# Nanobody recognition of a T/G mismatch-specific endonuclease

The target is a bacterial T/G mismatch-specific endonuclease: MKDKRSYNMSRIRGEDTRPEMWLRKRIHALGFRYRLHDKRLPGKPDLVFPKYRAVIFVNGCFWHMHHCRFFQFPASSSTKGRGPQWWREKLIGNRQRDLENIEKCRELRWRVLVLWECALKGTEKLPEPQVLQQITQWLESGCHYLEIPAPDAIGPRCSTN

Starting nanobody, numbered sequentially along its chain: QVQLVETGGGLVQPGGSLRLSCTASGFTLKYDIMNWVRQAPGKGLEWLSGIELFLGYTYYADSVKGRFTISRDNAKNTLYLQMNSLQPDDTAVYFCAKTPIGLGRFLIEREEFTYWGQGTQVTVSS

In silico complex, binder last:
């Protein structure tokens, strides 16, 4: 789990210590231009690419309840405060809201990419050039949805909806 | 009220095939994960396959990958499990089950599933 104090105390958000800052710098260096956190779009996507009619959500795996092999609900039991049931309900609610926002973006004809933090951090991180290649290829494609890393699943490779 | 009803079970010879159906009523499922699980005699629950209804991803346990295929028909509000190359150790009661959003293939306990069907018996014997 991330140290929330360290995350909150980072005044140097322009430095390359967060997955979304990592992406912003590198995708910009590759010549792509984007808007940040457009409040008019469902879920306020982290990056918005009007040229490609595309948005990118950069999601923390714990907070957004990613189905990666390392996700676990908090196991602590408490008769007071925030116990496992509170966290279960909170995280399930977050995931539902995420999917609702993706649906709303799709209804507005925006293409959606979800970049999970585990693609860039931790024991199963992907090579950074591979992540960038997947993103740039997707931006220039006609595909409507992508997750990085790909889920351990069988799904549509390229959905036009 | 949500109700799940499994059908399609029966007796089949080794190497045979069956298609199970799970018909849902009383609901419009949108973001949920629908699952097939089984319970062999005297054994615990074994998760087999799941489908994310909105995103369309399908998931399989290693034990059934390549032999079983999950699918759905939204117009009929029905989930399917096509089972090929059945062997005696596939004998079990098969359930379809709905899970909360995002909990699919990592759920192995009954209370993690929001709704359960009644189950359908599959028996593979020569």
């Amino acid at each position: 789990m991330k140290d929330k104090r360290s995350y909150n105390m980072s005044r140097i958000r322009g430095e390359d210590t967060r997955p979304e800052m990592w992406l912003r710098k590198r995708i910009h260096a590759l010549g792509f231009r984007y808007r940040l956190h457009d409040k008019r779009l469902p879920g306020k996507p982290d990056l918005v690419f009007p040229k490609y009619r595309a948005v990118i959500f950069v999601n923390g795996c714990f907070w957004h309840m990613h189905h990666c092999r390392f996700f676990q609900f908090p196991a602590s039991s408490s008769t007071k405060g925030r116990g496992p049931q509170w966290w279960r309900e909170k995280l399930i609610g977050n995931r539902q809201r995420d999917l609702e926002n993706i649906e709303k973006c799709r209804e507005l004809r925006w293409r959606v990419l979800v970049l999970w933090e585990c693609a860039l951090k931790g024991t199963e991180k992907l090579p950074e050039p591979q992540v960038l290649q997947q993103i740039t290829q997707w931006l220039e494609s006609g595909c409507h949805y992508l997750e990085i890393p790909a889920p351990d699943a069988i799904g549509p490779r390229c959905s036009t909806n | 009220q949500v109700q799940l009803v499994e059908t399609g079970g029966g007796l089949v010879q080794p190497g045979g095939s069956l298609r199970l159906s799970c018909t849902a009523s009383g609901f419009t499922l949108k973001y949920d994960i629908m699952n097939w699980v089984r319970q062999a005699p005297g054994k615990g629950l074994e998760w087999l396959s799941g489908i994310e209804l909105f995103l369309g991803y399908t998931y399989y346990a290693d034990s059934v990958k390549g032999r079983f295929t999950i699918s759905r028909d939204n117009a009929k509000n029905t989930l399917y499990l096509q089972m090929n190359s059945l062997q005696p150790d596939d004998t079990a009661v098969y359930f379809c089950a709905k899970t909360p959003i995002g909990l699919g293939r990592f759920l192995i306990e009954r209370e993690e599933f929001t709704y359960w069907g009644q189950g359908t018996q599959v028996t593979v014997s020569s």

Every structure and binding outcome described here is predicted by computation rather than measured.

## CDR2 and the target's helical face and strands

The first variant carries p.Phe54Ile in CDR2, where the binder's phenylalanine rests against target helix residues Ile102, Glu103 and Arg106. Predicted binding is worse than that of the starting design, which remains the parent. Of those partners, Ile54 keeps only Glu103, although binder Tyr59 gains contact with target His67. The smaller, branched side chain probably cannot span the surface that the ring covers.

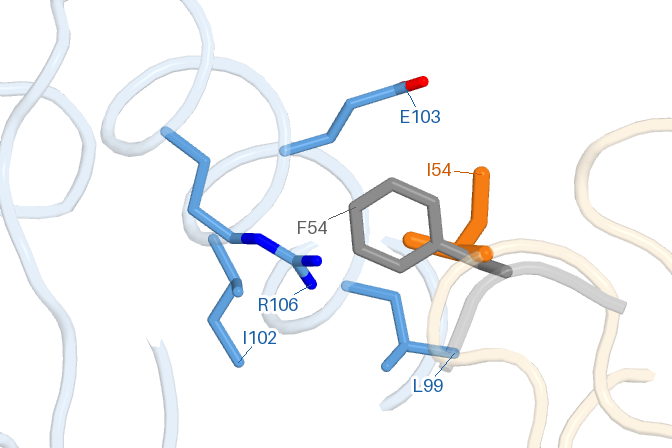
Close-up of p.Phe54Ile, with the old side chain gray, the new one orange, and target Leu99, Ile102, Glu103 and Arg106 blue. Each close-up shows one of several predicted models, with close polar atoms joined by dashes; the text goes by what most predictions agree on, which may be fewer bonds.

The mutation p.Thr58Val alters a CDR2 residue that hydrogen-bonds to the backbone of target Ile154 through both its main chain and its hydroxyl. The computed affinity exceeds the parent's, and this variant becomes the parent. Val58 keeps the main-chain bond, while binder Phe113 gains contact with target Glu89. The hydroxyl appears dispensable, and valine's preference for extended conformations may suit backbone pairing.

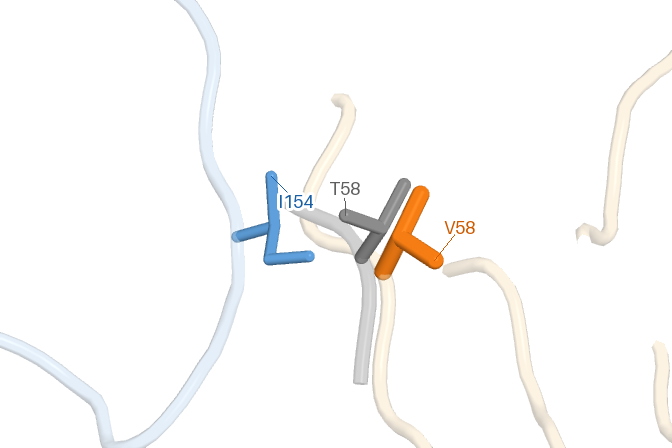
The p.Thr58Val site beside target Ile154.

## CDR3, CDR1 and the neighboring CDR2 surface

In CDR3, p.Ile101Pro replaces a side chain lying against target helix residues Arg95 and Gln96. One would expect this variant to bind more tightly than the parent, and it is carried forward. Pro101 retains both partners and adds target Leu99, while binder Glu112 no longer sits near the like charge of target Glu89. The compact ring may both fit the helix and restrain the loop.

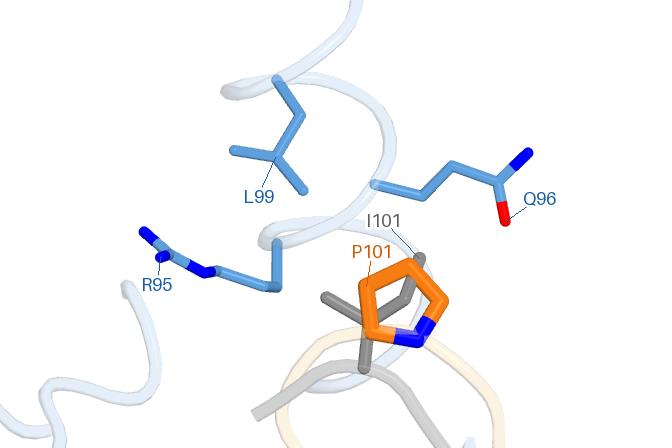
The p.Ile101Pro site with target Arg95, Gln96 and Leu99.

In CDR1, p.Tyr31His changes a tyrosine that covers target Leu99, Glu100 and Glu103 and hydrogen-bonds to Glu103. Predicted affinity falls sharply. His31 preserves the bond and contact with Glu103 but loses the other partners. The binder also shifts, separating its Tyr57 from target Tyr145. The hydrogen bond seems insufficient without the larger ring's coverage.

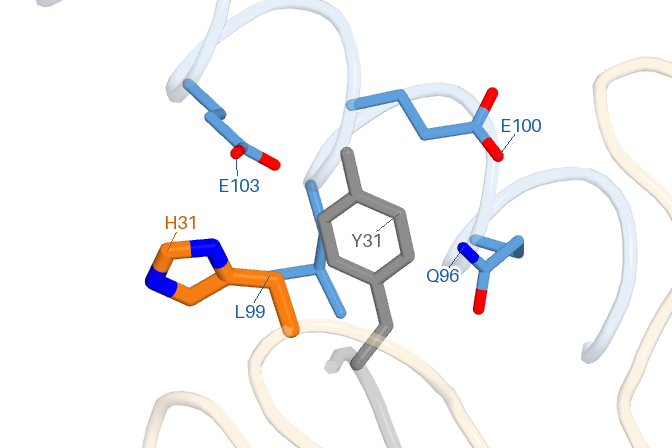
Target Gln96, Leu99, Glu100 and Glu103 around p.Tyr31His.

The mutation p.Tyr59Ile removes a CDR2 ring that touches target Asp152 and Ala153. Modelled binding is worse than the parent's. Ile59 reaches only Ala153, and the binder repositions. Its Val58 gains contact with target Ile154, but its Glu52 loses a salt bridge to target Arg95 and its Pro101 leaves target Leu99. The tyrosine may therefore help orient the whole binder.

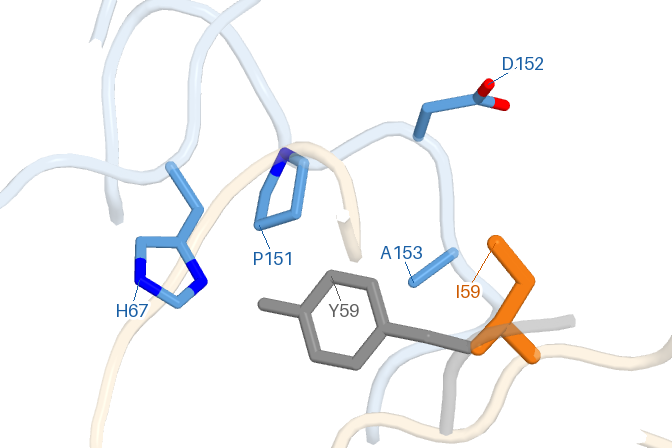
The p.Tyr59Ile site with target His67, Pro151, Asp152 and Ala153.

With p.Tyr31Lys, a flexible, positive side chain replaces the CDR1 ring lying across target Leu99, Glu100 and Glu103. The predicted affinity trails the parent's by a wide margin. No reliable bound arrangement emerges, so new contacts cannot be assigned. A charge complementary to the glutamates is apparently no substitute for the ring.

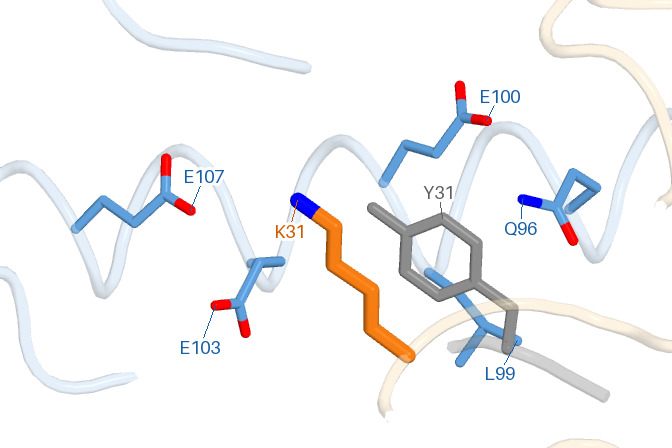
The p.Tyr31Lys site with target Gln96, Leu99, Glu100, Glu103 and Glu107.

The mutation p.Pro101Gln puts a long amide where CDR3 meets target Arg95, Gln96 and Leu99. One would expect weaker binding than with the parent. Gln101 touches only Arg95, suggesting that a flexible, polar chain settles against this helix less well than proline.

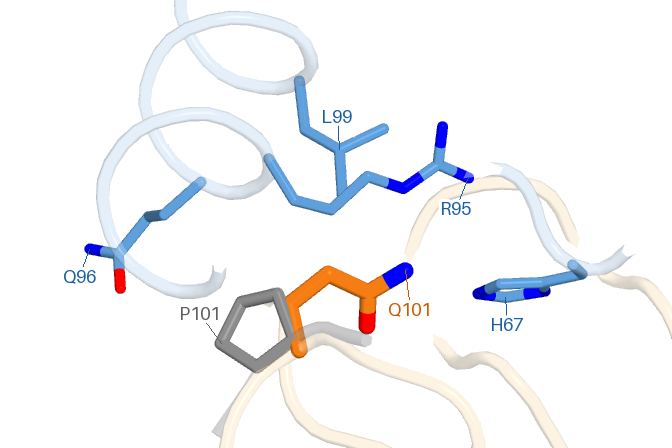
Target His67, Arg95, Gln96 and Leu99 around p.Pro101Gln.

Farther along CDR3, p.Phe113Tyr adds a hydroxyl to a ring that touches target Glu89. Computed affinity stays about where it was, and the parent is retained. Tyr113 has no persistent partner, while binder Tyr31 picks up target Gln96. The Glu89 contact probably contributes little.

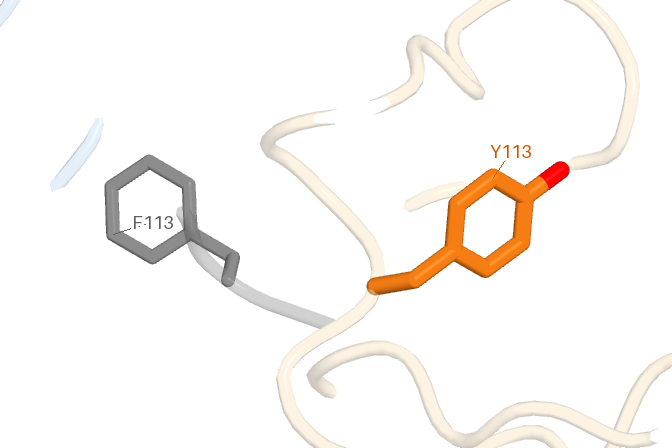
Close-up of p.Phe113Tyr, with the parent laid onto the new pose and no target residue near enough to draw.

The mutation p.Pro101Glu brings a negative charge to the CDR3 position facing target Arg95, Gln96 and Leu99. Predicted binding is far worse than the parent's. Glu101 instead meets target Met65 and Phe73 and forms a salt bridge with target Arg88. Binder Leu103 loses target Phe73, while binder Val58 gains contact with target Ile154. The new ion pair apparently cannot repay the loss of proline's fit and the disturbance to the loop.

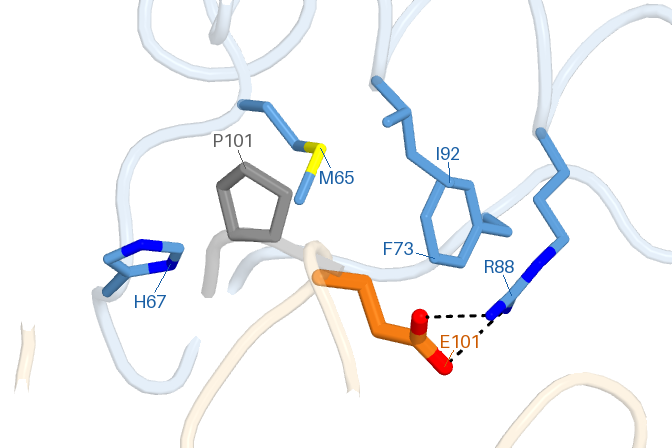
The p.Pro101Glu site, with the parent laid onto the new pose, beside target Met65, His67, Phe73, Arg88 and Ile92.

In CDR1, p.Tyr31Ile substitutes a branched hydrocarbon for the ring that spans target Leu99, Glu100 and Glu103. The modelled affinity lags far behind the parent's. Ile31 touches only Glu103, without the hydrogen bond. Hydrophobicity alone seems inadequate at a site that suits tyrosine's reach and polar tip.

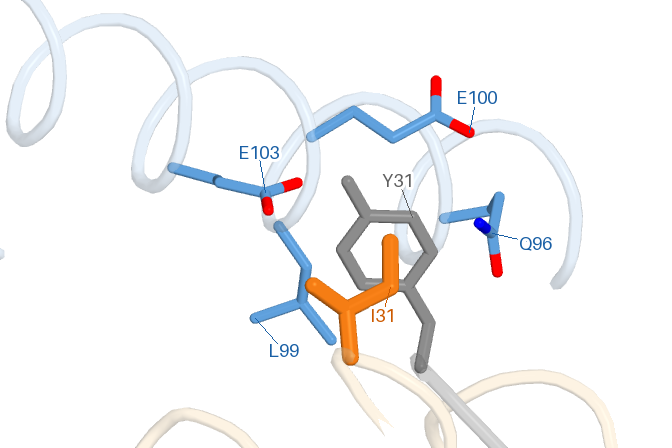
The p.Tyr31Ile site with target Gln96, Leu99, Glu100 and Glu103.

The mutation p.Pro101Asn places a short amide at the CDR3 contact with target Arg95, Gln96 and Leu99. This variant is expected to bind more weakly than the parent. Asn101 only grazes target Met65, Arg95 and Leu99, although binder Tyr31 gains target Gln96. Small size alone evidently does not reproduce proline's nonpolar surface or backbone restraint.

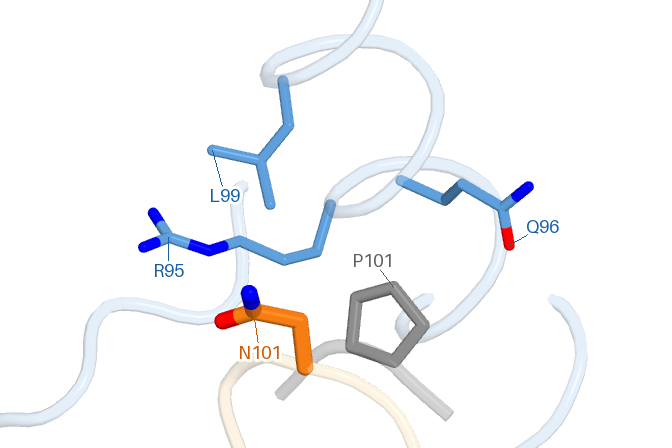
Target Arg95, Gln96 and Leu99 beside p.Pro101Asn.

## The CDR2 contact surface and the flanks of CDR3

The mutation p.Phe54Asp exchanges the CDR2 ring, which in this parent contacts target Leu99, Ile102 and Glu103, for a short carboxylate. Predicted affinity drops steeply. The binder cannot be placed on the target with confidence. Lost nonpolar contact and repulsion from target Glu103 are plausible causes, consistent with the milder penalty for isoleucine.

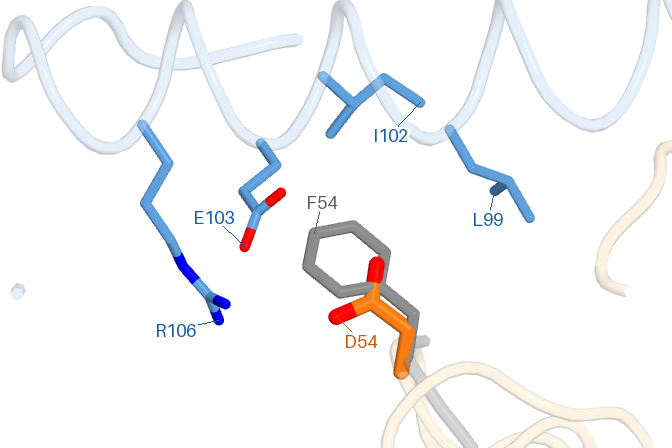
The p.Phe54Asp variant laid onto the parent's pose, with target Leu99, Ile102, Glu103 and Arg106.

Nearby, p.Tyr57Asn shortens a CDR2 side chain that touches target Tyr145, Glu147, Pro151, Ala153, Gly155 and Pro156. Predicted binding is better than the parent's, and the variant takes its place. Asn57 hydrogen-bonds to target Glu147 and stays against Pro151. The backbone of binder Val58 now pairs with target Asp152 and Ala153 instead of Ile154.

There are apparent costs: binder Tyr59 leaves target Asp152 and Ala153, and binder Glu52 approaches the like charge of target Glu147. The new hydrogen bond and altered strand pairing, perhaps permitted by the smaller side chain, seem to outweigh them.

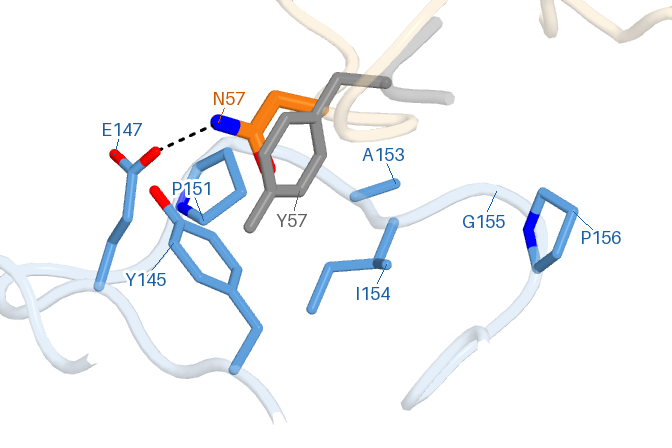
The p.Tyr57Asn site with target Tyr145, Glu147, Pro151 and Ala153 through Pro156.

The mutation p.Val58Ile enlarges the CDR2 residue that pairs with the backbone of target Asp152 and Ala153 and leans on Ala153. The computed affinity roughly equals that of the parent, which is kept. Ile58 makes the same contacts, suggesting that the backbone does most of the work here.

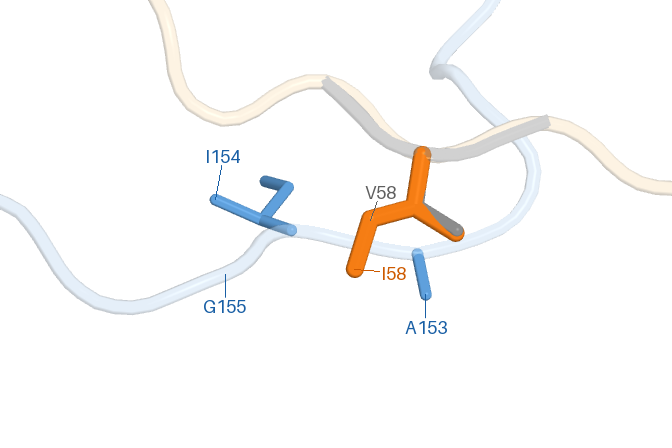
Target Ala153, Ile154 and Gly155 beside p.Val58Ile.

The CDR3 mutation p.Phe113Tyr recurs in the current parent, where the phenylalanine has no lasting target contact. One would expect about equally tight binding, and the parent stands. Tyr113 likewise finds no stable partner, as befits a peripheral position.

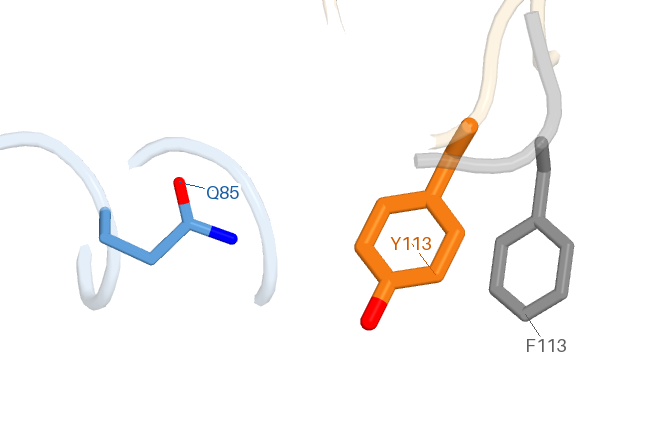
The p.Phe113Tyr site with target Gln85.

In CDR2, p.Leu55Phe enlarges a side chain that touches target Leu99 and Tyr145. Modelled affinity falls. Phe55 retains both partners, but the salt bridge from binder Glu52 to target Arg95 and the hydrogen bond from binder Asn57 to target Glu147 disappear. Binder Asn57, Val58 and Tyr59 gain interactions with target Ala153, Ile154 and Asp152, respectively, and binder Glu52 moves away from target Glu147. The added bulk seems to push the loop partway toward its earlier arrangement.

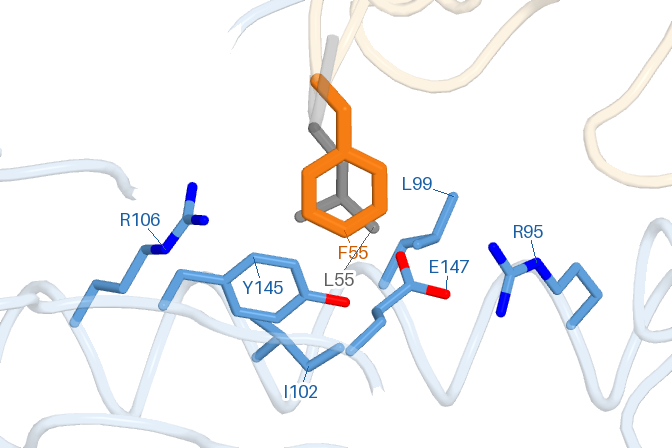
The p.Leu55Phe site with target Arg95, Leu99, Ile102, Arg106, Tyr145 and Glu147.

In CDR3, p.Arg105Tyr replaces an arginine that lies against target His67 and hydrogen-bonds to the backbone of target Cys68. Predicted binding is on par with the parent's, so arginine stays. Tyr105 reproduces both interactions, suggesting that reach and hydrogen bonding matter more than charge at this target loop.

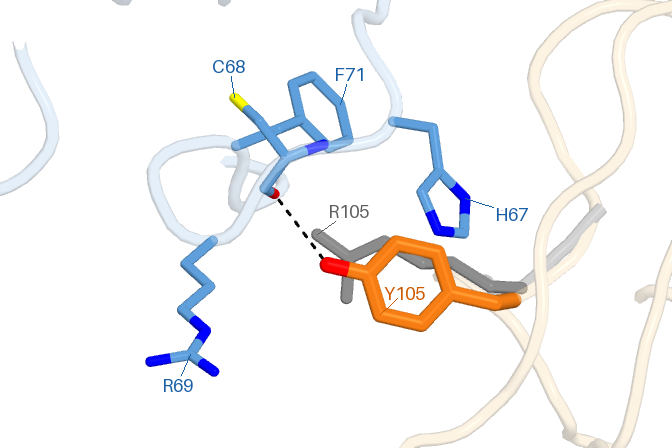
Target His67, Cys68, Arg69 and Phe71 around p.Arg105Tyr.

## The interface as a whole

The best design, p.Tyr57Asn+p.Thr58Val+p.Ile101Pro, is predicted to bind far better than the starting nanobody.

Its sequence is: QVQLVETGGGLVQPGGSLRLSCTASGFTLKYDIMNWVRQAPGKGLEWLSGIELFLGNVYYADSVKGRFTISRDNAKNTLYLQMNSLQPDDTAVYFCAKTPPGLGRFLIEREEFTYWGQGTQVTVSS

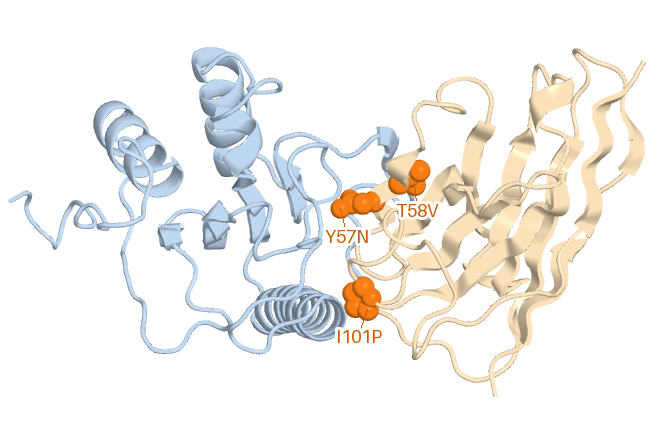
The final complex, with the target pale blue, the binder pale orange and side chains that differ from the start as orange spheres.

Against the target helix spanning Arg95 to Arg106, the predictions favor tyrosine at binder position 31, phenylalanine at 54 and proline at 101. These supply, respectively, a broad ring with a hydrogen-bonding tip, a wide nonpolar face and a compact, rigid contact. Salt bridges from binder Lys30, Glu52 and Glu111 to target Glu103, Arg95 and Arg88 accompany them, though these binder positions are not varied.

Along the target strands, the predictions favor leucine at binder position 55, a small hydrogen-bonding asparagine at 57, and valine or isoleucine at 58, where the backbones pair. Tyrosine is preferred to isoleucine at 59. Binder position 105 accepts arginine or tyrosine, and 113 accepts phenylalanine or tyrosine.

The predictions disfavor smaller or charged replacements at 31 and 54, amides and especially glutamate at 101, and an aromatic ring at 55.